Engineer: The target is RaiA, a bacterial ribosome-associated translation inhibitor. The site is a mostly helical, highly charged surface with an adjoining loop.

Target sequence: MKVTLTTRHFEPTQALKERIDKKLGRLDKFGRIDHLEIILELDGRIRKAELIAKLRHEVLTAKGEDHNIYNAFLIAYRKLEHQLRNYEERITSHHK

Starting antibody Fv: VH: EVQLVESGGGLVQPGGSLRLSCAASGFSVGNIEIHWVRQAPGKGLEWLGEIDAEEGETDYADSVKGRFTISADTSKNTAYLQMNSLRAEDTAVYYCARDASFSYSRALGYWGQGTLVTVSS VL: DIQMTQSPSSLSASVGDRVTITCRASQDIRNGLAWYQQKPGKAPKLLIYSASSRPSGVPSRFSGSGSGTDFTLTISSLQPEDFATYYCQQYRSNILTFGQGTKVEIK

Modelled complex:
Amino acid sequence: MKVTLTTRHFEPTQALKERIDKKLGRLDKFGRIDHLEIILELDGRIRKAELIAKLRHEVLTAKGEDHNIYNAFLIAYRKLEHQLRNYEERITSHHK
Amino acid sequence: EVQLVESGGGLVQPGGSLRLSCAASGFSVGNIEIHWVRQAPGKGLEWLGEIDAEEGETDYADSVKGRFTISADTSKNTAYLQMNSLRAEDTAVYYCARDASFSYSRALGYWGQGTLVTVSS
Amino acid sequence: DIQMTQSPSSLSASVGDRVTITCRASQDIRNGLAWYQQKPGKAPKLLIYSASSRPSGVPSRFSGSGSGTDFTLTISSLQPEDFATYYCQQYRSNILTFGQGTKVEIK
């Protein structure tokens, strides 16, 4: 899985990068993601996160917003994780 | 500088208990998964489990589930392995480890030196 | 659990040889595979993650390839310091598993 992190209007702390790295390592278990793009943004008082996962034939996207940037990321992460579980179930349900 | 140091190994009788410590430096154990891996004398590596202290999540290998407990104290920057109902087959060198920096994977990039646990009557 | 099977169990080689070690997973792990080197009395050292990625400080003679169930570690020109035991490990599942190891010895 290739990962690209883009941040807009702030510099991420080392601790933030480490926490994100930890969570993204758990996404590798799905084994279907070729490229994951992460966009973190300050928009006034709102922190926004967008995750864009490129699979072989599909693109999954998830967004999160919160007053805390890591929580915004977690909201997006959990939405993406749910989509990846559903994707795995679709492609593996062909075997009976 | 990232370092992990195990301690608390020693000789223990079958049925006994022992707690191992993994002291971390150069990072917070709250931000990183801590894994425990053991190696019996002359044998291969066996993963035991992990903790995500921030999320309060753990996973265990079936071989140790119910007997071993992983915990962390972020104020001491230390992870622990509590081993109960010890058996002769638990004799091994015990390592703590964490993921490689910015690999975005669960590959184990940093390891402690290991601590020996011997279970013998 | 996902079982990892390494081949061969051991091999003898000379300095300068090209060495290949294979690892087979019991189910599709895509690229969720790492390779480790371990010398006697030492902790394992990560050589390869994500099947083919090399961490900073690992010599370029080490390369990994494969995806799905079949993976290869290649040492393009064996050096004296490369005589060790090599392990593969999957992290596709929440439960991590290692291969049995491959011992590389001096011929």

Analyst: Every structure and binding effect here is predicted rather than measured. Numbering runs sequentially along each chain. Binder residues are marked VH or VL, and unmarked ones are RaiA's. The baseline is the best design so far.

Engineer: VH Ile32 rests against Glu18, while VL Gly32 has no steady contact. Would VH I32V + VL G32N tighten or loosen the grip?

Analyst: Tighten it, by prediction, so this becomes the baseline. VH Val32 only grazes Glu18 and Lys22, while VL Asn32 hydrogen-bonds to Asp28. That bond may help, as may new salt bridges from VH Arg98 to Glu18 and VL Arg30 to Asp28.

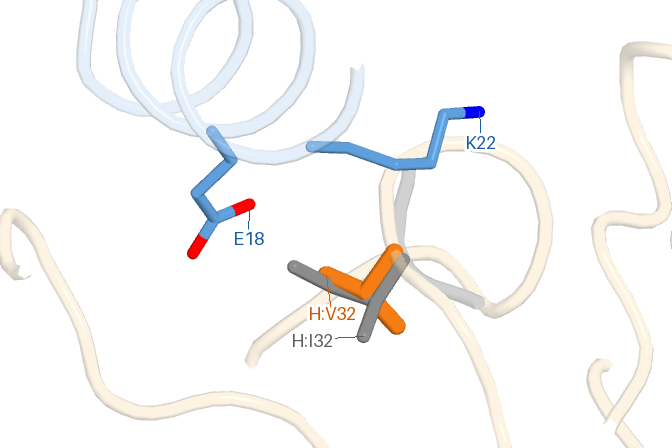
VH I32V beside Glu18 and Lys22, with the old side chain gray, the new orange and target residues blue. Here and below, any dashes link polar atoms that lie close in one sampled model; the text counts only contacts that most of the models share.

Engineer: VH Glu54 pairs with Arg19 and Lys22, and VH Ser105 brushes Asp21 and Gly25. Is VH E54D + VH S105N likely to make the binder stickier?

Analyst: No, it is predicted to be less sticky. VH Asp54 keeps only Arg19, perhaps being too short to reach both partners. VH Asn105 skims Gly25 and Asp28.

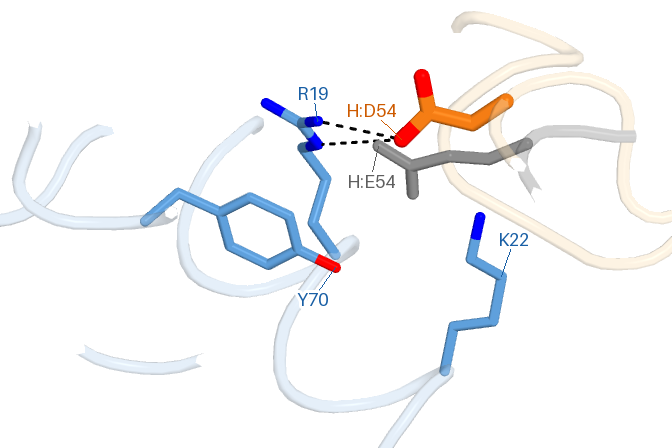
VH E54D with Arg19, Lys22 and Tyr70.

Engineer: VH Phe27 grazes Glu18, and VL Asn94 grazes Arg26 and Lys29. Tell me whether VH F27V + VL N94W gains or loses affinity.

Analyst: It loses computed affinity. VH Val27 has no steady contact, but VL Trp94 lies against Lys29 and polar contacts appear elsewhere, leaving the loss unexplained.

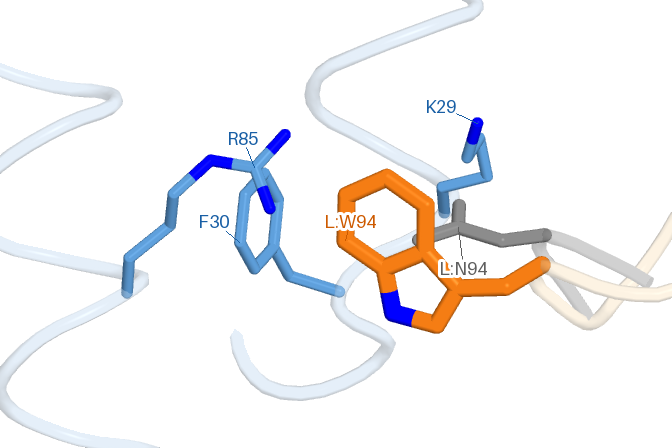
VL N94W near Lys29 and Phe30, with the old binder overlaid on the new pose.

Engineer: VH Val32 lightly touches Glu18 and Lys22, and VH Asp52 salt-bridges Lys22. Does the VH V32N + VH D52E variant hold on more tightly?

Analyst: Seemingly not; its modelled grip loosens sharply. No reliable bound arrangement emerges, so contacts cannot tell us why.

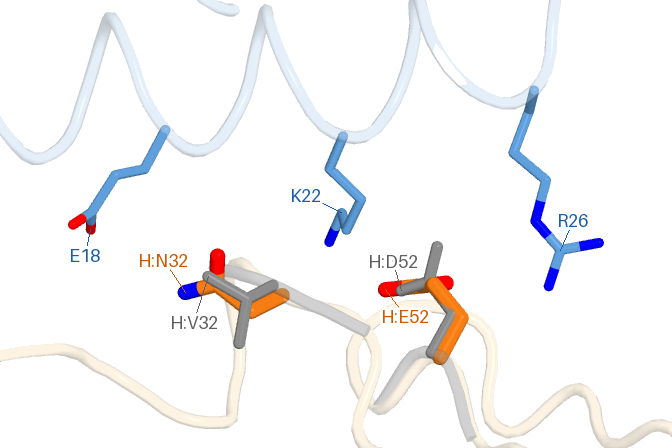
VH V32N + VH D52E overlaid on the earlier pose, near Glu18, Lys22 and Arg26.

Engineer: VH Tyr104 nestles against Val3, Asp21 and Leu24. VL Arg30 bonds to Asp28 and the Gly31 backbone. Is complex formation favoured or disfavoured by VH Y104K + VL R30D?

Analyst: Strongly disfavoured in the prediction, with no dependable pose. Lysine may suit the nonpolar patch poorly, and aspartate could repel Asp28.

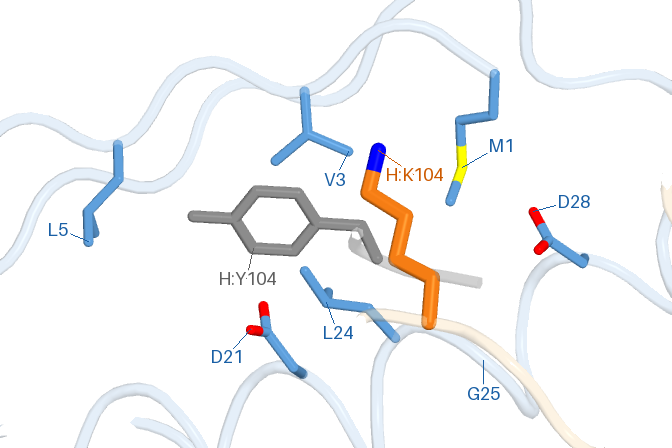
VH Y104K with Val3, Asp21 and Leu24.

Engineer: VH Glu50 pairs with Arg26, and VH Tyr104 covers that patch. Would the binder bind better or worse after VH E50D + VH Y104T?

Analyst: Worse, as modelled. VH Asp50 keeps the bridge. VH Thr104 touches Met1, Val3 and Leu24 but loses the packing and backbone hydrogen bond with Asp21, a plausible cost.

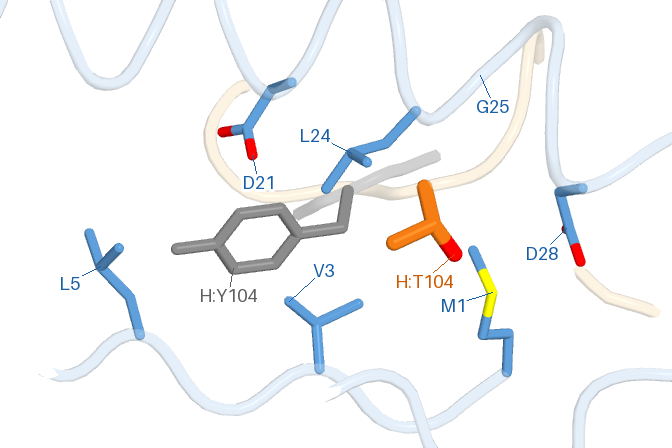
VH Y104T with Met1, Val3, Asp21 and Leu24.

Engineer: VH Asp59 salt-bridges Arg26, while VH Arg106 lies along Gly25 and Arg26. Would VH D59G + VH R106V tighten or loosen the grip?

Analyst: Loosen it greatly, the prediction says, leaving the placement uncertain. Losing an acid and a long packing side chain may outweigh any relief from separating two arginines.

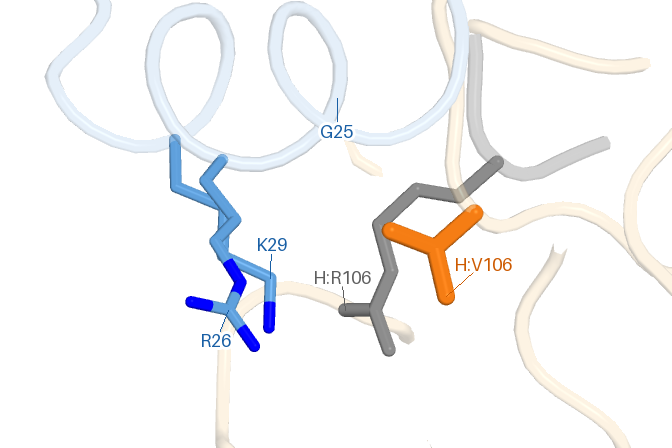
VH R106V with Gly25, Arg26 and Lys29.

Engineer: VH Ser103 just reaches Asp21, and VH Arg106 leans on Gly25 and Arg26. Is VH S103R + VH R106Y likely to make the binder stickier?

Analyst: No, it is expected to be far less sticky. Crowding is possible, but there is no trustworthy pose to confirm it.

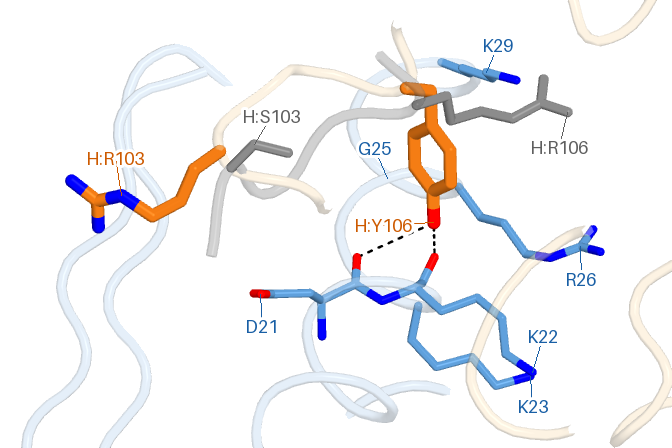
VH S103R + VH R106Y with Asp21, Gly25 and Arg26.

Engineer: VH Tyr104 contacts Val3, Asp21 and Leu24, whereas VL Leu96 has no lasting target partner. Does VH Y104F + VL L96N gain or lose affinity?

Analyst: It loses predicted affinity. Contacts at both positions are unchanged, though VL Arg30 loses its Asp28 bridge. The missing hydroxyl or disturbed packing within the antibody could be responsible.

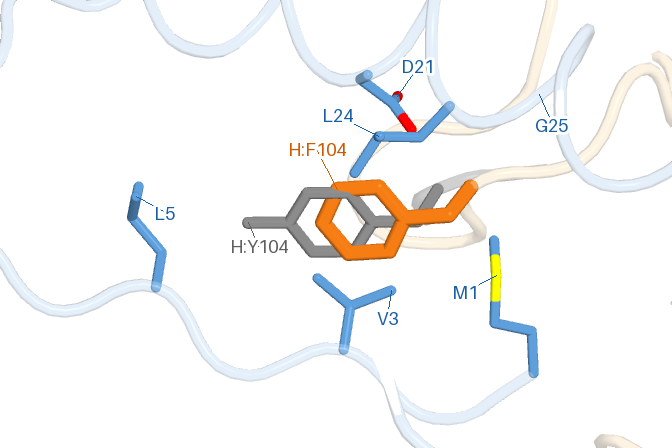
VH Y104F with Val3, Asp21 and Leu24.

Engineer: VH Asp99 sits near the similarly charged Asp21, and VL Arg30 bonds to Asp28 and Gly31. Does the VH D99H + VL R30W variant hold on more tightly?

Analyst: Seemingly yes, far more tightly as modelled, and it becomes the baseline. VH His99 hydrogen-bonds to Asp21, and VL Trp30 settles against Gly31 and Arg32. Relieved repulsion and broad aromatic packing may both contribute, but their shares cannot be separated here.

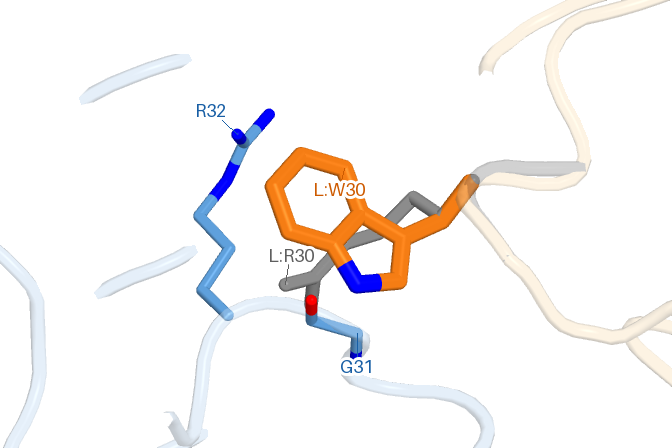
VL R30W by Gly31 and Arg32, with the old binder overlaid on the new pose.

Engineer: VH Phe27 skims Glu18, and VH Tyr104 still covers its patch. Is complex formation favoured or disfavoured by VH F27D + VH Y104F?

Analyst: Disfavoured, by computation. VH Phe104 keeps the packing and adds a backbone hydrogen bond to Asp21, but VH Asp27 brings negative charge near Glu18, probably causing repulsion.

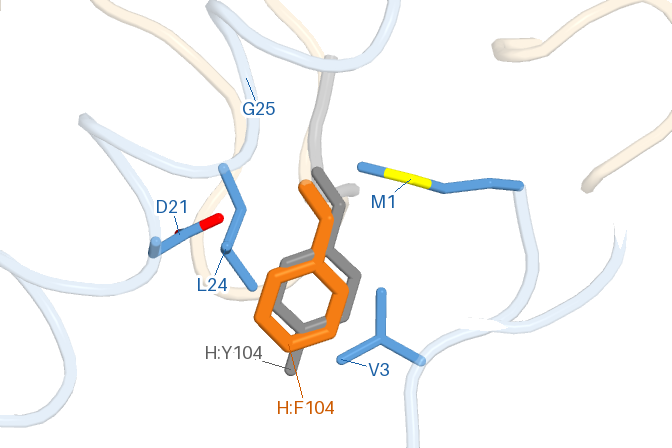
VH Y104F beside Met1, Val3, Asp21 and Leu24.

Engineer: With VH Tyr104 on that patch and VL Trp30 against Gly31 and Arg32, would binding be better or worse after VH Y104F + VL W30R?

Analyst: Worse, the prediction suggests. VH Phe104 packs similarly. VL Arg30 bonds to Glu88 and the target's Phe30 backbone but approaches Arg32. That repulsion may hurt, though neither substitution is isolated.

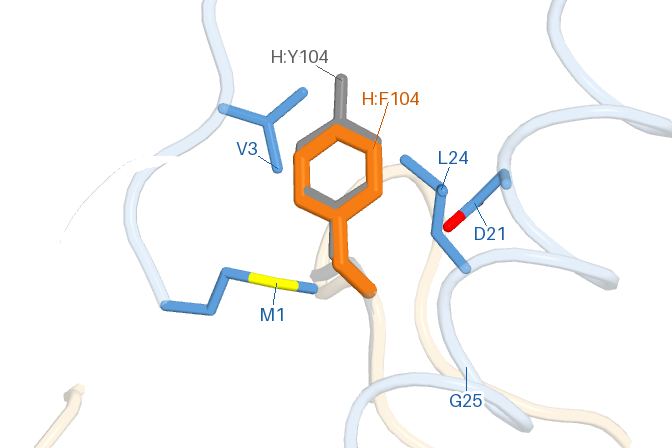
VH Y104F near Val3, Leu24 and Gly25.

Engineer: VH Gly30 grazes Lys22, and VH Ser105 grazes Gly25 and Asp28. Would VH G30F + VH S105T tighten or loosen the grip?

Analyst: Tighten it, as computed, and both substitutions join the baseline. VH Phe30 makes a backbone hydrogen bond with Lys22, while VH Thr105 stays peripheral. VH Glu54 gains Tyr70 and VH Glu55 gains Arg78, so the loops may be seated better.

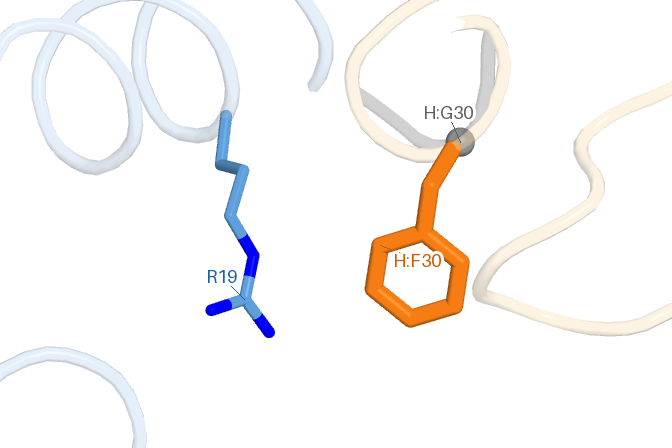
VH G30F beside Arg19.

Engineer: VH Asn31 hydrogen-bonds to Glu18 and touches Arg19, and VH Phe102 rests on Lys17 and Asp21. Tell me whether VH N31R + VH F102R gains or loses affinity.

Analyst: It loses a great deal of predicted affinity. VH Arg31 gives up Glu18 and lies against Ala15 and positive Arg19, while VH Arg102 keeps only the backbone bond to Asp21. Repulsion and lost packing probably combine.

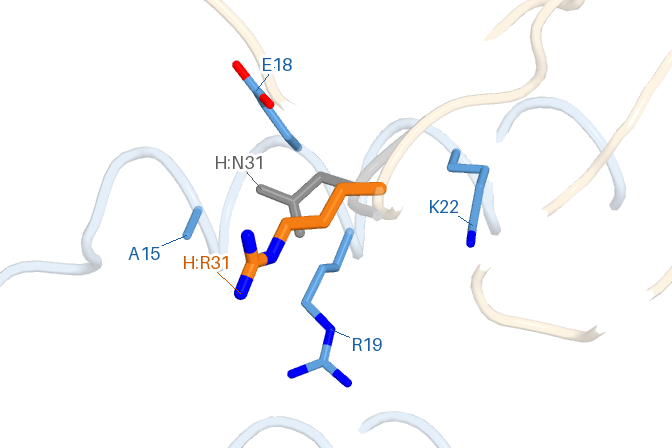
VH N31R with Ala15, Glu18 and Arg19.

Engineer: VH Phe27 brushes Glu18, and VH Arg106 contacts Gly25 and Arg26. Does the VH F27H + VH R106D variant hold on more tightly?

Analyst: Seemingly not; its computed grip loosens. VH His27 still brushes Glu18, and VH Asp106 pairs with Lys29. The arginine's packing and the bridge from VH Glu50 to Arg26 disappear, perhaps outweighing that gain.

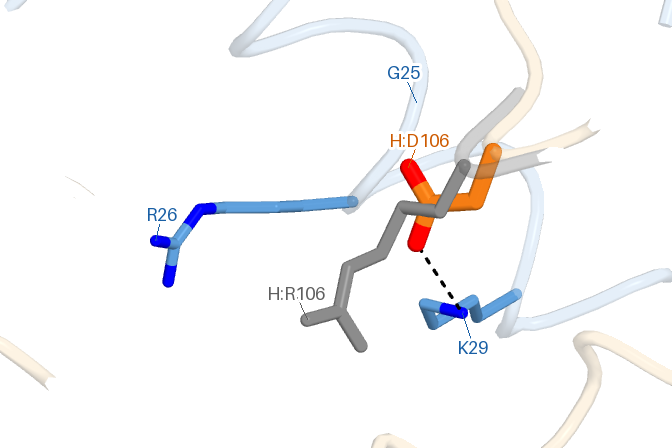
VH R106D with Gly25, Arg26 and Lys29.

Engineer: VH Ser101 lightly touches Asp21, against which VH Tyr104 also packs. Is complex formation favoured or disfavoured by VH S101I + VH Y104F?

Analyst: Heavily disfavoured, as modelled. VH Phe104 retains its contacts, and VH Ile101 skims Gln14, Glu18 and Asp21. Hydrogen bonds from VH His99 to Asp21 and VH Asn31 to Glu18 vanish, possibly displaced by the added bulk.

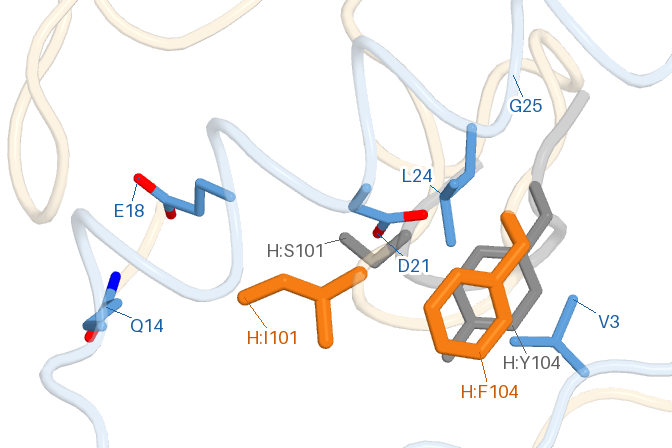
VH S101I + VH Y104F with Gln14, Glu18, Asp21 and Leu24.

Engineer: From those same contacts around Asp21, would binding be better or worse after VH S101V + VH Y104F?

Analyst: Much worse, by prediction. VH Val101 only grazes Asp21 and VH Phe104 packs as before, yet VH His99 again loses its hydrogen bond. A branched, nonpolar neighbour may disturb it.

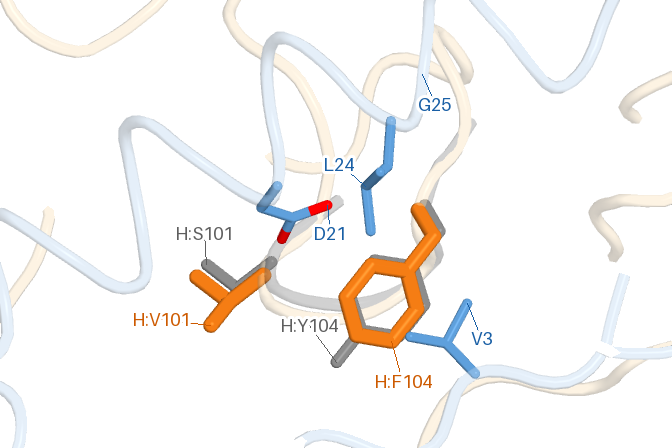
VH S101V + VH Y104F with Val3, Asp21 and Leu24.

Engineer: VH Phe102 covers Lys17 and Asp21, and VH Tyr104 covers Val3, Asp21 and Leu24. Would VH F102H + VH Y104R tighten or loosen the grip?

Analyst: It is expected to loosen greatly. VH Arg104 salt-bridges Asp21, but VH His102 hardly makes contact, and VH His99 and VH Asn31 lose their hydrogen bonds. One charge pair apparently cannot compensate.

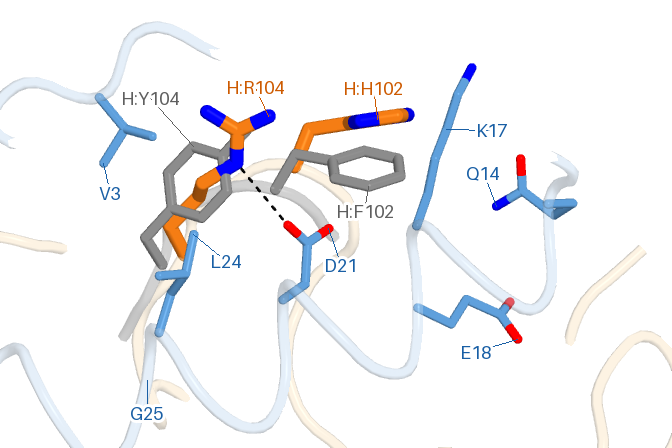
VH F102H + VH Y104R with Val3, Lys17, Asp21 and Leu24.

Engineer: Which design is best overall?

Analyst: The one carrying VH G30F + I32V + D99H + S105T and VL R30W + G32N. It is predicted to bind far better than the start, with a confidently modelled interface.

Final sequences: VH: EVQLVESGGGLVQPGGSLRLSCAASGFSVFNVEIHWVRQAPGKGLEWLGEIDAEEGETDYADSVKGRFTISADTSKNTAYLQMNSLRAEDTAVYYCARHASFSYTRALGYWGQGTLVTVSS VL: DIQMTQSPSSLSASVGDRVTITCRASQDIWNNLAWYQQKPGKAPKLLIYSASSRPSGVPSRFSGSGSGTDFTLTISSLQPEDFATYYCQQYRSNILTFGQGTKVEIK

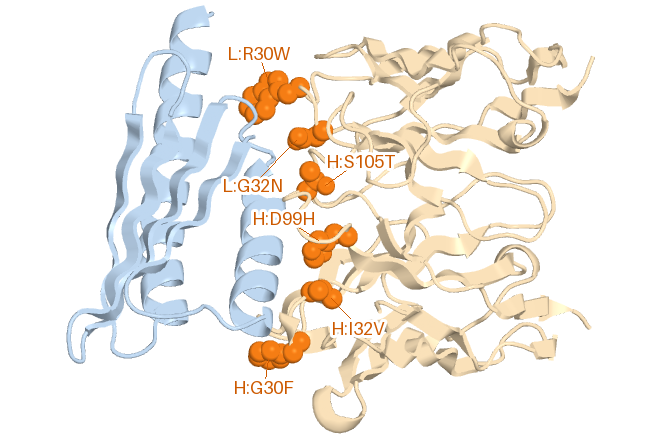
The final complex, with RaiA pale blue, the binder pale orange and changed side chains as orange spheres.

Engineer: What does this target want from a binder?

Analyst: The predictions favour acids at VH 33, 50, 52, 54, 55 and 59, facing Arg19, Lys22, Lys23, Arg26 and Arg78. The target's acids suit neutral hydrogen-bonding partners: VH Asn31 for Glu18, VH His99 for Asp21 and VL Asn32 for Asp28. Packing comes from aromatic VH Phe102, VH Tyr104 and VL Trp30, plus the long VH Arg106 and VL Arg92.

They argue against acids beside Glu18 or Asp21, arginine beside Arg19, and branched bulk at VH 101. Every variant replacing VH Tyr104 or VH Arg106 is predicted to bind worse. The substitutions all come in pairs, however, so each single-position preference remains an inference.